Side-chain choices in a minibinder against CsoR

A lone histidine stood out in the largely hydrophobic, helical site on the target, the bacterial copper-sensing transcriptional repressor CsoR. Its ring offered both a flat face for packing and nitrogens for hydrogen bonding.

Target sequence: MPDDDHPHVAIVRRLKRAGGHLETIVEMIEKGRPCAQIAQQLQAVESAIESAKKALIHDHIGHSLEETLKASGPKGRAVLRDFRLVAKYL

Starting minibinder, 88 residues long: GLVEIAKILVEYEHQPKKAIRLIIEQGKKDGYSMEDILVLILIFLIWVIDSMEDAAEENGEMSDEEGARLAEAKRMKRHTKRLLRRLQ

A model of the two together, with the target as the first chain:
Amino acid sequence: MPDDDHPHVAIVRRLKRAGGHLETIVEMIEKGRPCAQIAQQLQAVESAIESAKKALIHDHIGHSLEETLKASGPKGRAVLRDFRLVAKYL
Amino acid sequence: GLVEIAKILVEYEHQPKKAIRLIIEQGKKDGYSMEDILVLILIFLIWVIDSMEDAAEENGEMSDEEGARLAEAKRMKRHTKRLLRRLQ
């Protein structure tokens, strides 16, 4: 059951794919490809990064809640401070 | 403390309005600031929305009722974010 590792693997793979896609977009710009095509590709990369960010933070929140219920993670104040920090990005 | 709030998040996942009321009540009891209480509400809504979207993806479809519940949760999340920005 690859629970914790499976989401991180998928997140990393998604980000690496977005990185490669971005490099292709740079090449398109250098070759003078039409702006509309470039803009469409940039929007796809932006969406992929946004999706990866959400997945990362959701996984983090879930893990933090599990640790809290088990009374095995950081103390309550540290968890709340962490939640305050990550909430800024969602 | 946070353990009690985590229990509320898990137990009332399907009753967002009630969960939010309980989070406010428990947060005030625990001496959390309004900003901290709003953060906890935001975390709850993020969790619920993710759960609804995951269920929809697994089933391939979302009923009108499920869609209405998701839309409501997203509206509450936007409102919560707005309130947080006002508090800085």

Every structure and outcome here reflects a computer prediction of the interface, and none was measured at the bench. Each step made one or two substitutions in the template, meaning the best design up to that point. Substituted positions always belong to the binder.

Step 1. The first helix received L to F at position 2 and K to R at position 7. L2 had rested against target T68, G76 and V79, and K7 against target L69. The modelled interaction got much stronger, and this variant became the template. F2 kept the leucine's partners, R7 only grazed target L69, and binder V10 gained contact with target L65 and L69, although binder D50 lost its hydrogen bond to target H58. The ring may have better filled the space beside the target's glycine, but the effects of the two substitutions could not be separated.

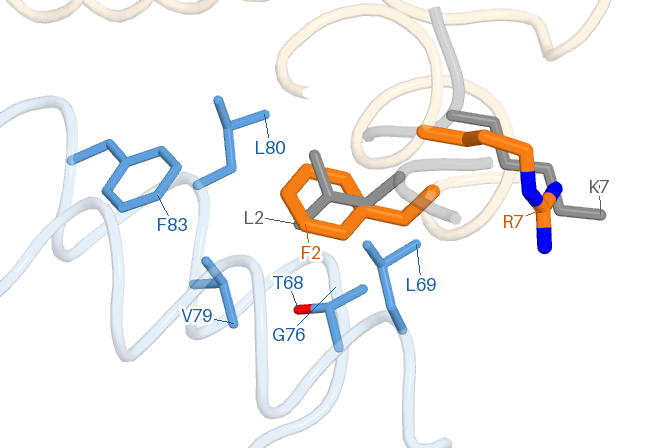
L to F at position 2 and K to R at position 7 near target T68, L69, G76 and V79, with old side chains gray, new ones orange and target residues blue. The close-ups each come from a single predicted structure, whose polar contacts are dashed; only those that persist from model to model count as bonds in the text.

Step 2. A to Y at position 6 was paired with W to Y at position 47. A6 had sat against target T68 and L69, while W47, on the third helix, had covered target H58, I61 and G62. The pair came out far behind in the prediction, with no reliable placement on the target. Crowding at position 6 or loss of the broad tryptophan ring could have been responsible.

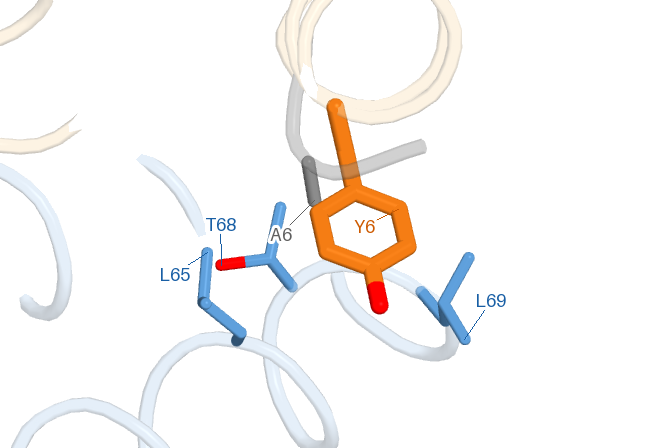
A to Y at position 6, with target L65, T68 and L69.

Step 3. A to W at position 6 replaced the same alanine beside target T68 and L69, this time alone. The variant was a much poorer predicted binder, and its position on CsoR was uncertain. A space suited to a methyl group probably could not hold a large ring, which would also fit the tyrosine result.

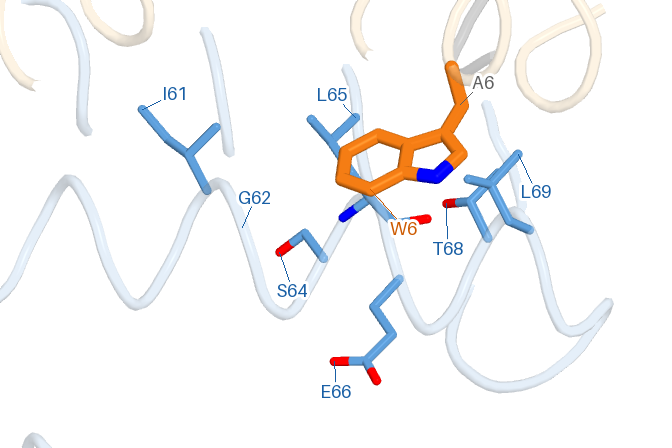
A to W at position 6, overlaid on the template's pose near target L65, T68 and L69.

Step 4. L to V at position 9 came with E to R at position 35. L9 had touched target L65, and E35 had formed a salt bridge with target R84. The modelled interaction got far weaker, leaving no trustworthy complex to inspect. Facing one arginine with another plausibly turned attraction into repulsion, though the shorter valine may also have cost packing.

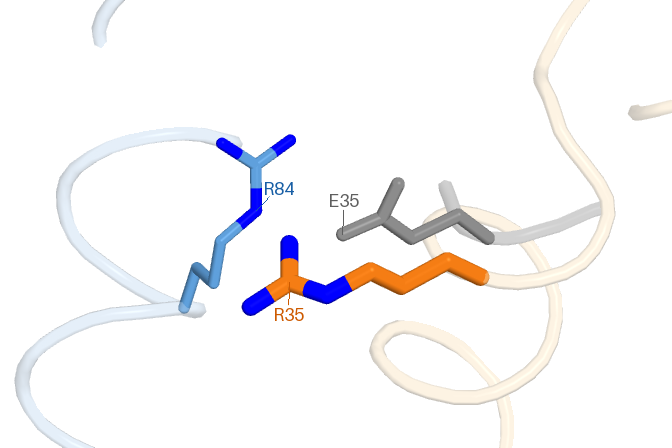
E to R at position 35, beside target R84.

Step 5. D to L at position 36 replaced an aspartate that lay against target L80 and formed a salt bridge with target R84. This design fell far behind in the prediction, and no dependable binding arrangement emerged. Leucine might have suited the hydrophobic neighbor, but the negative charge apparently mattered more.

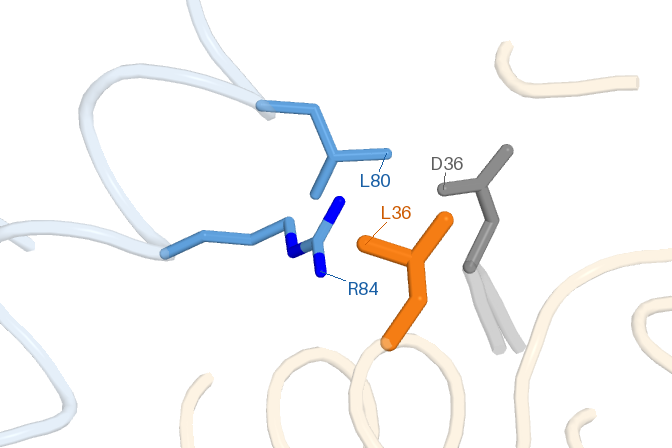
D to L at position 36, with target L80 and R84.

Step 6. K to M at position 81 changed a fourth-helix lysine that hydrogen bonded to the backbone of L90, the target's last residue. Predicted binding weakened sharply. M81 found no consistent partner, and binder L42 and I46 lost contact with target A87. Methionine has similar reach but no amino group, suggesting that the lysine's charged tip had secured this edge of the interface.

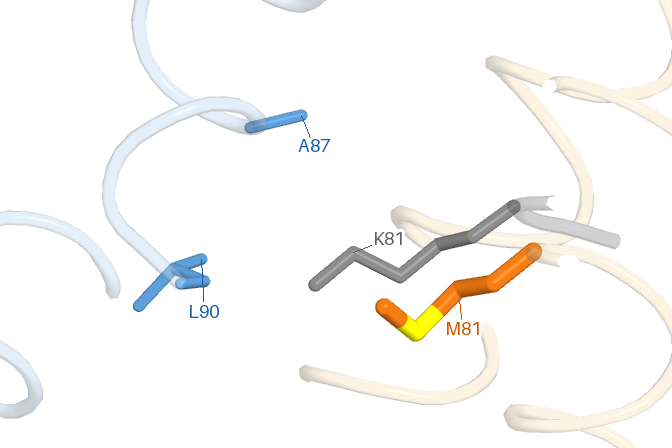
K to M at position 81, near target A87 and L90.

Step 7. M to L at position 62 altered a loop residue with no regular contact with CsoR. The prediction was essentially unchanged, and the template was kept. The leucine did not engage the target either, so this conservative exchange probably had little to disturb.

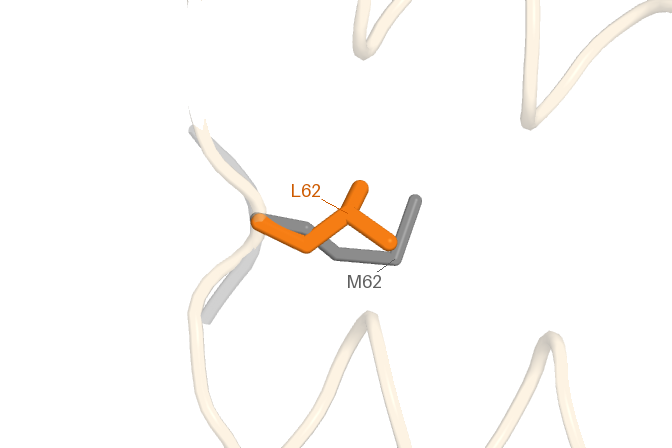
M to L at position 62, with no target residue near enough to draw.

Step 8. K to I at position 77 replaced another lysine that hydrogen bonded to the backbone of target L90. The result was a poorer predicted binder. I77 made no lasting contact, and binder L42 and I46 again came away from target A87. Isoleucine's side chain cannot donate a hydrogen bond, which likely loosened the hold on the target's chain end.

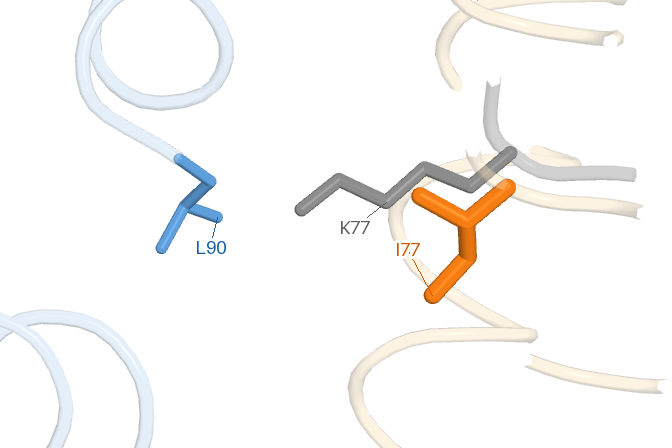
K to I at position 77, beside target L90.

Step 9. L to V at position 9 was combined with D to R at position 50. The old residues had leaned on target L65 and H58, respectively. The modelled interaction got weaker. R50 hydrogen bonded to the histidine and binder F2 reached target F83, but V9 scarcely met target L65. Binder V10, I46 and W47 also lost contact with target L65, A87 and H58, respectively. Lost packing may have outweighed the gains, with neither substitution clearly to blame.

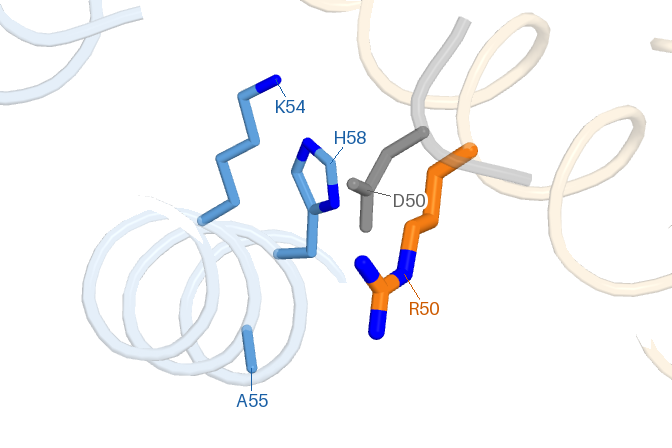
D to R at position 50, with target K54, A55 and H58.

Step 10. V to F at position 10 accompanied K to V at position 81. V10 had nestled against target L65 and L69, and K81 had bonded to the backbone of target L90. The variant came out far behind in the prediction and could not be placed with confidence. Given step 6, losing the lysine may have been enough, so the effect of phenylalanine remained unknown.

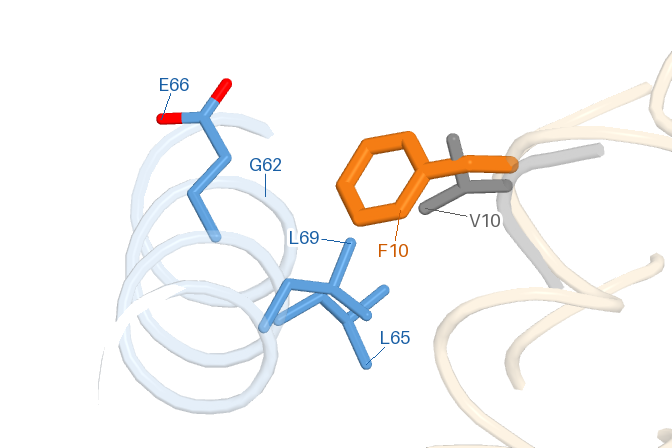
V to F at position 10, among target G62, L65, E66 and L69.

Step 11. R to M at position 7 was made with K to Y at position 77. R7 had only brushed target L69, while K77 had bonded to the backbone of target L90. Together they gave a poorer predicted binder. M7 settled against target L69 and Y77 kept the backbone bond, yet binder L42 and I46 lost target A87. Read alongside step 8, this hinted that lysine's charge or shape mattered beyond its hydrogen bond, although the methionine could have contributed.

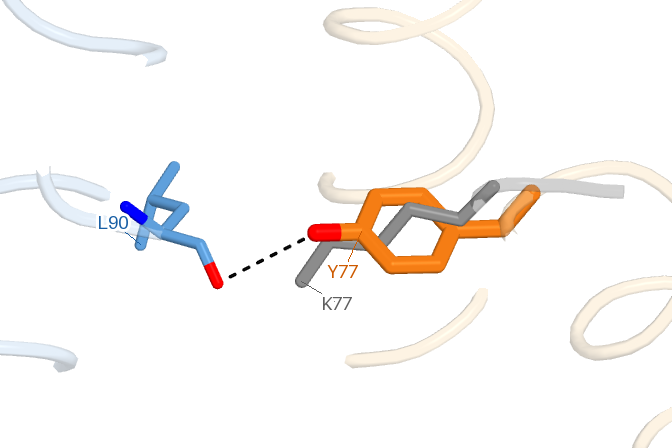
K to Y at position 77, beside target L90.

Step 12. L to M at position 9 exchanged the leucine lying against target L65. The variant came out ahead in the prediction and became the template. M9 kept that partner, while binder F2 gained target F83, binder I43 gained target A87, and binder W47 hydrogen bonded to target H58. A flexible, unbranched side chain may have let the helices settle more closely while retaining the reach that valine lacked.

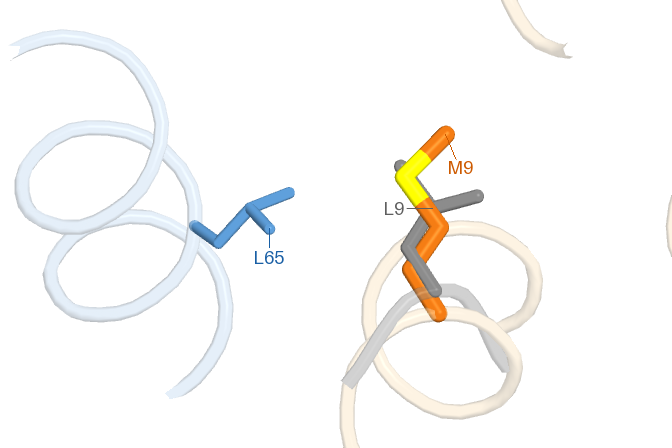
L to M at position 9, next to target L65.

Step 13. F to E at position 2 was joined by A to G at position 6. F2 had contacted target T68, G76, V79 and F83, and A6 had met target T68 and L69. The modelled interaction became much weaker, with no convincing docked arrangement. Burying a charge in a hydrophobic patch is costly, and glycine tends to destabilize helices, so either could explain the result.

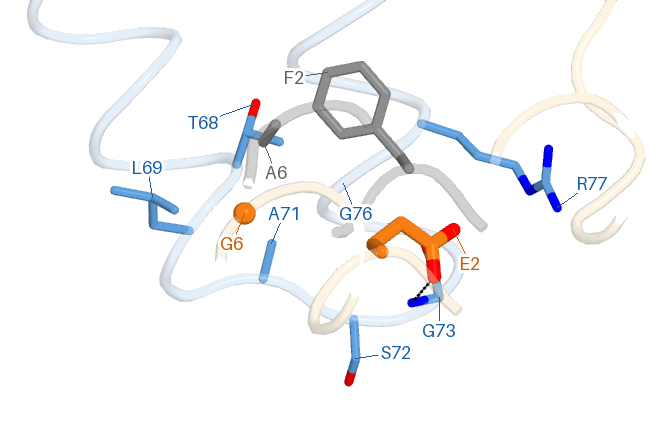
F to E at position 2 and A to G at position 6, near target T68, L69 and G76.

Step 14. F to I at position 2 replaced only the ring that touched target T68, G76, V79 and F83. This design fell behind in the prediction. I2 retained all those partners except F83; elsewhere, binder I46 gained target I61 and binder W47 lost target G62. The smaller, branched side chain seemed to fill the patch less completely.

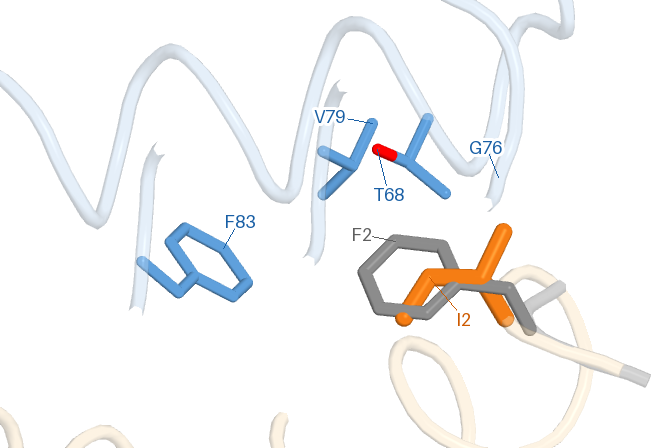
F to I at position 2, with target T68, G76, V79 and F83.

Step 15. K to H at position 81 revisited the lysine bonded to the backbone of target L90. The modelled interaction got weaker. H81 merely skimmed target A87 and L90, and binder I46 lost target A87. Histidine is polar but shorter and usually uncharged, which probably made it an incomplete stand-in.

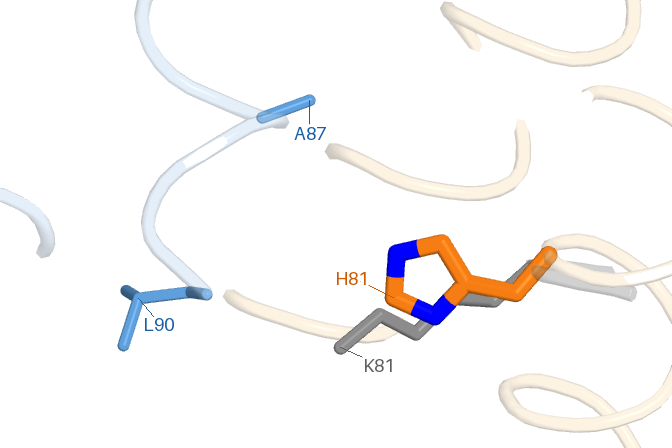
K to H at position 81, near target A87 and L90.

Step 16. F to L at position 2 was coupled with I to P at position 46. F2 had lain against target T68, G76, V79 and F83, and I46 against target A87 and L90. The outcome was a far poorer predicted binder whose orientation was unresolved. Proline likely disrupted the third helix, and losing the aromatic ring may have added to the cost.

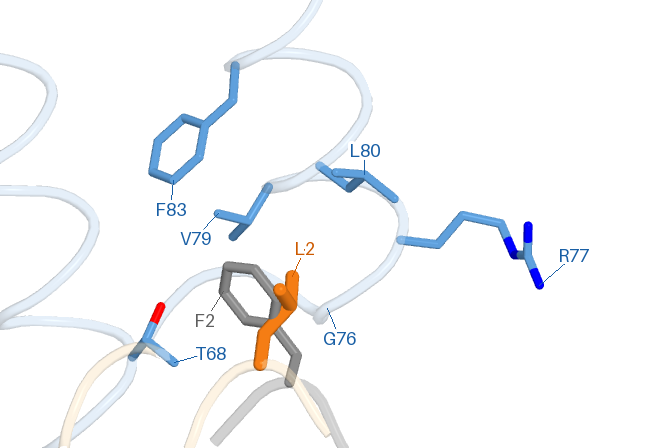
F to L at position 2, among target T68, G76, V79 and F83.

Step 17. D to G at position 50 removed a side chain that rested on target H58. The modelled interaction got stronger, and the variant became the template. G50 hardly touched the histidine, but binder W47 and S51 gained backbone hydrogen bonds to it, and binder I46 reached target I61. W47 gave up its earlier hydrogen bond to the histidine and its contact with target L65. Despite glycine's usual cost in a helix, clearing this space may have let the histidine approach the binder's main chain.

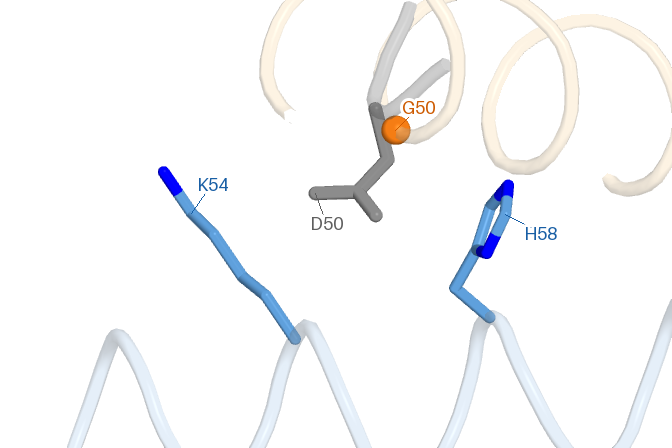
D to G at position 50, with target K54 and H58.

The best design overall came from step 17 and was a far better predicted binder than the start, with a confidently modelled interface. It carried L to F at position 2, K to R at position 7, L to M at position 9 and D to G at position 50.

Final sequence: GFVEIARIMVEYEHQPKKAIRLIIEQGKKDGYSMEDILVLILIFLIWVIGSMEDAAEENGEMSDEEGARLAEAKRMKRHTKRLLRRLQ

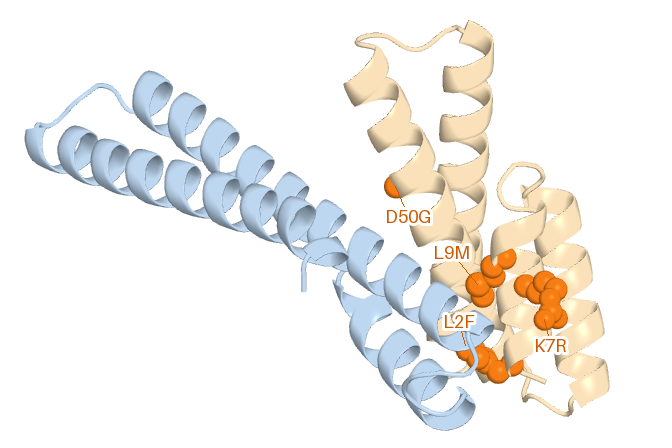
The whole final complex, with the target pale blue, the binder pale orange and side chains that differ from the start as orange spheres.

On the binder's first helix, the predictions favored hydrophobic side chains of well-matched size: an aromatic ring at position 2 reaching target V79 and F83, a small alanine at position 6, and methionine at position 9 alongside V10 against target L65. R7 was carried forward without separate evidence of benefit. On the third helix, binder V39, L40, L42, I43, I46 and W47 covered the surface formed by target I61, L80, F83 and A87, although none was varied alone.

Around this core, the predictions favored acidic residues facing target R84, more clearly at position 36 than at 35, and lysines at positions 77 and 81 for the backbone of target L90. Target H58 was best accommodated by glycine at position 50, with hydrogen bonds from binder W47 and S51, while binder E53, never varied, formed a salt bridge with target K54. The predictions argued against bulky rings at position 6 and against replacing binder D36, K77 or K81. Paired substitutions gave more tentative warnings against a charge at position 2, glycine at 6, valine at 9, a positive charge at 35 and proline within the third helix.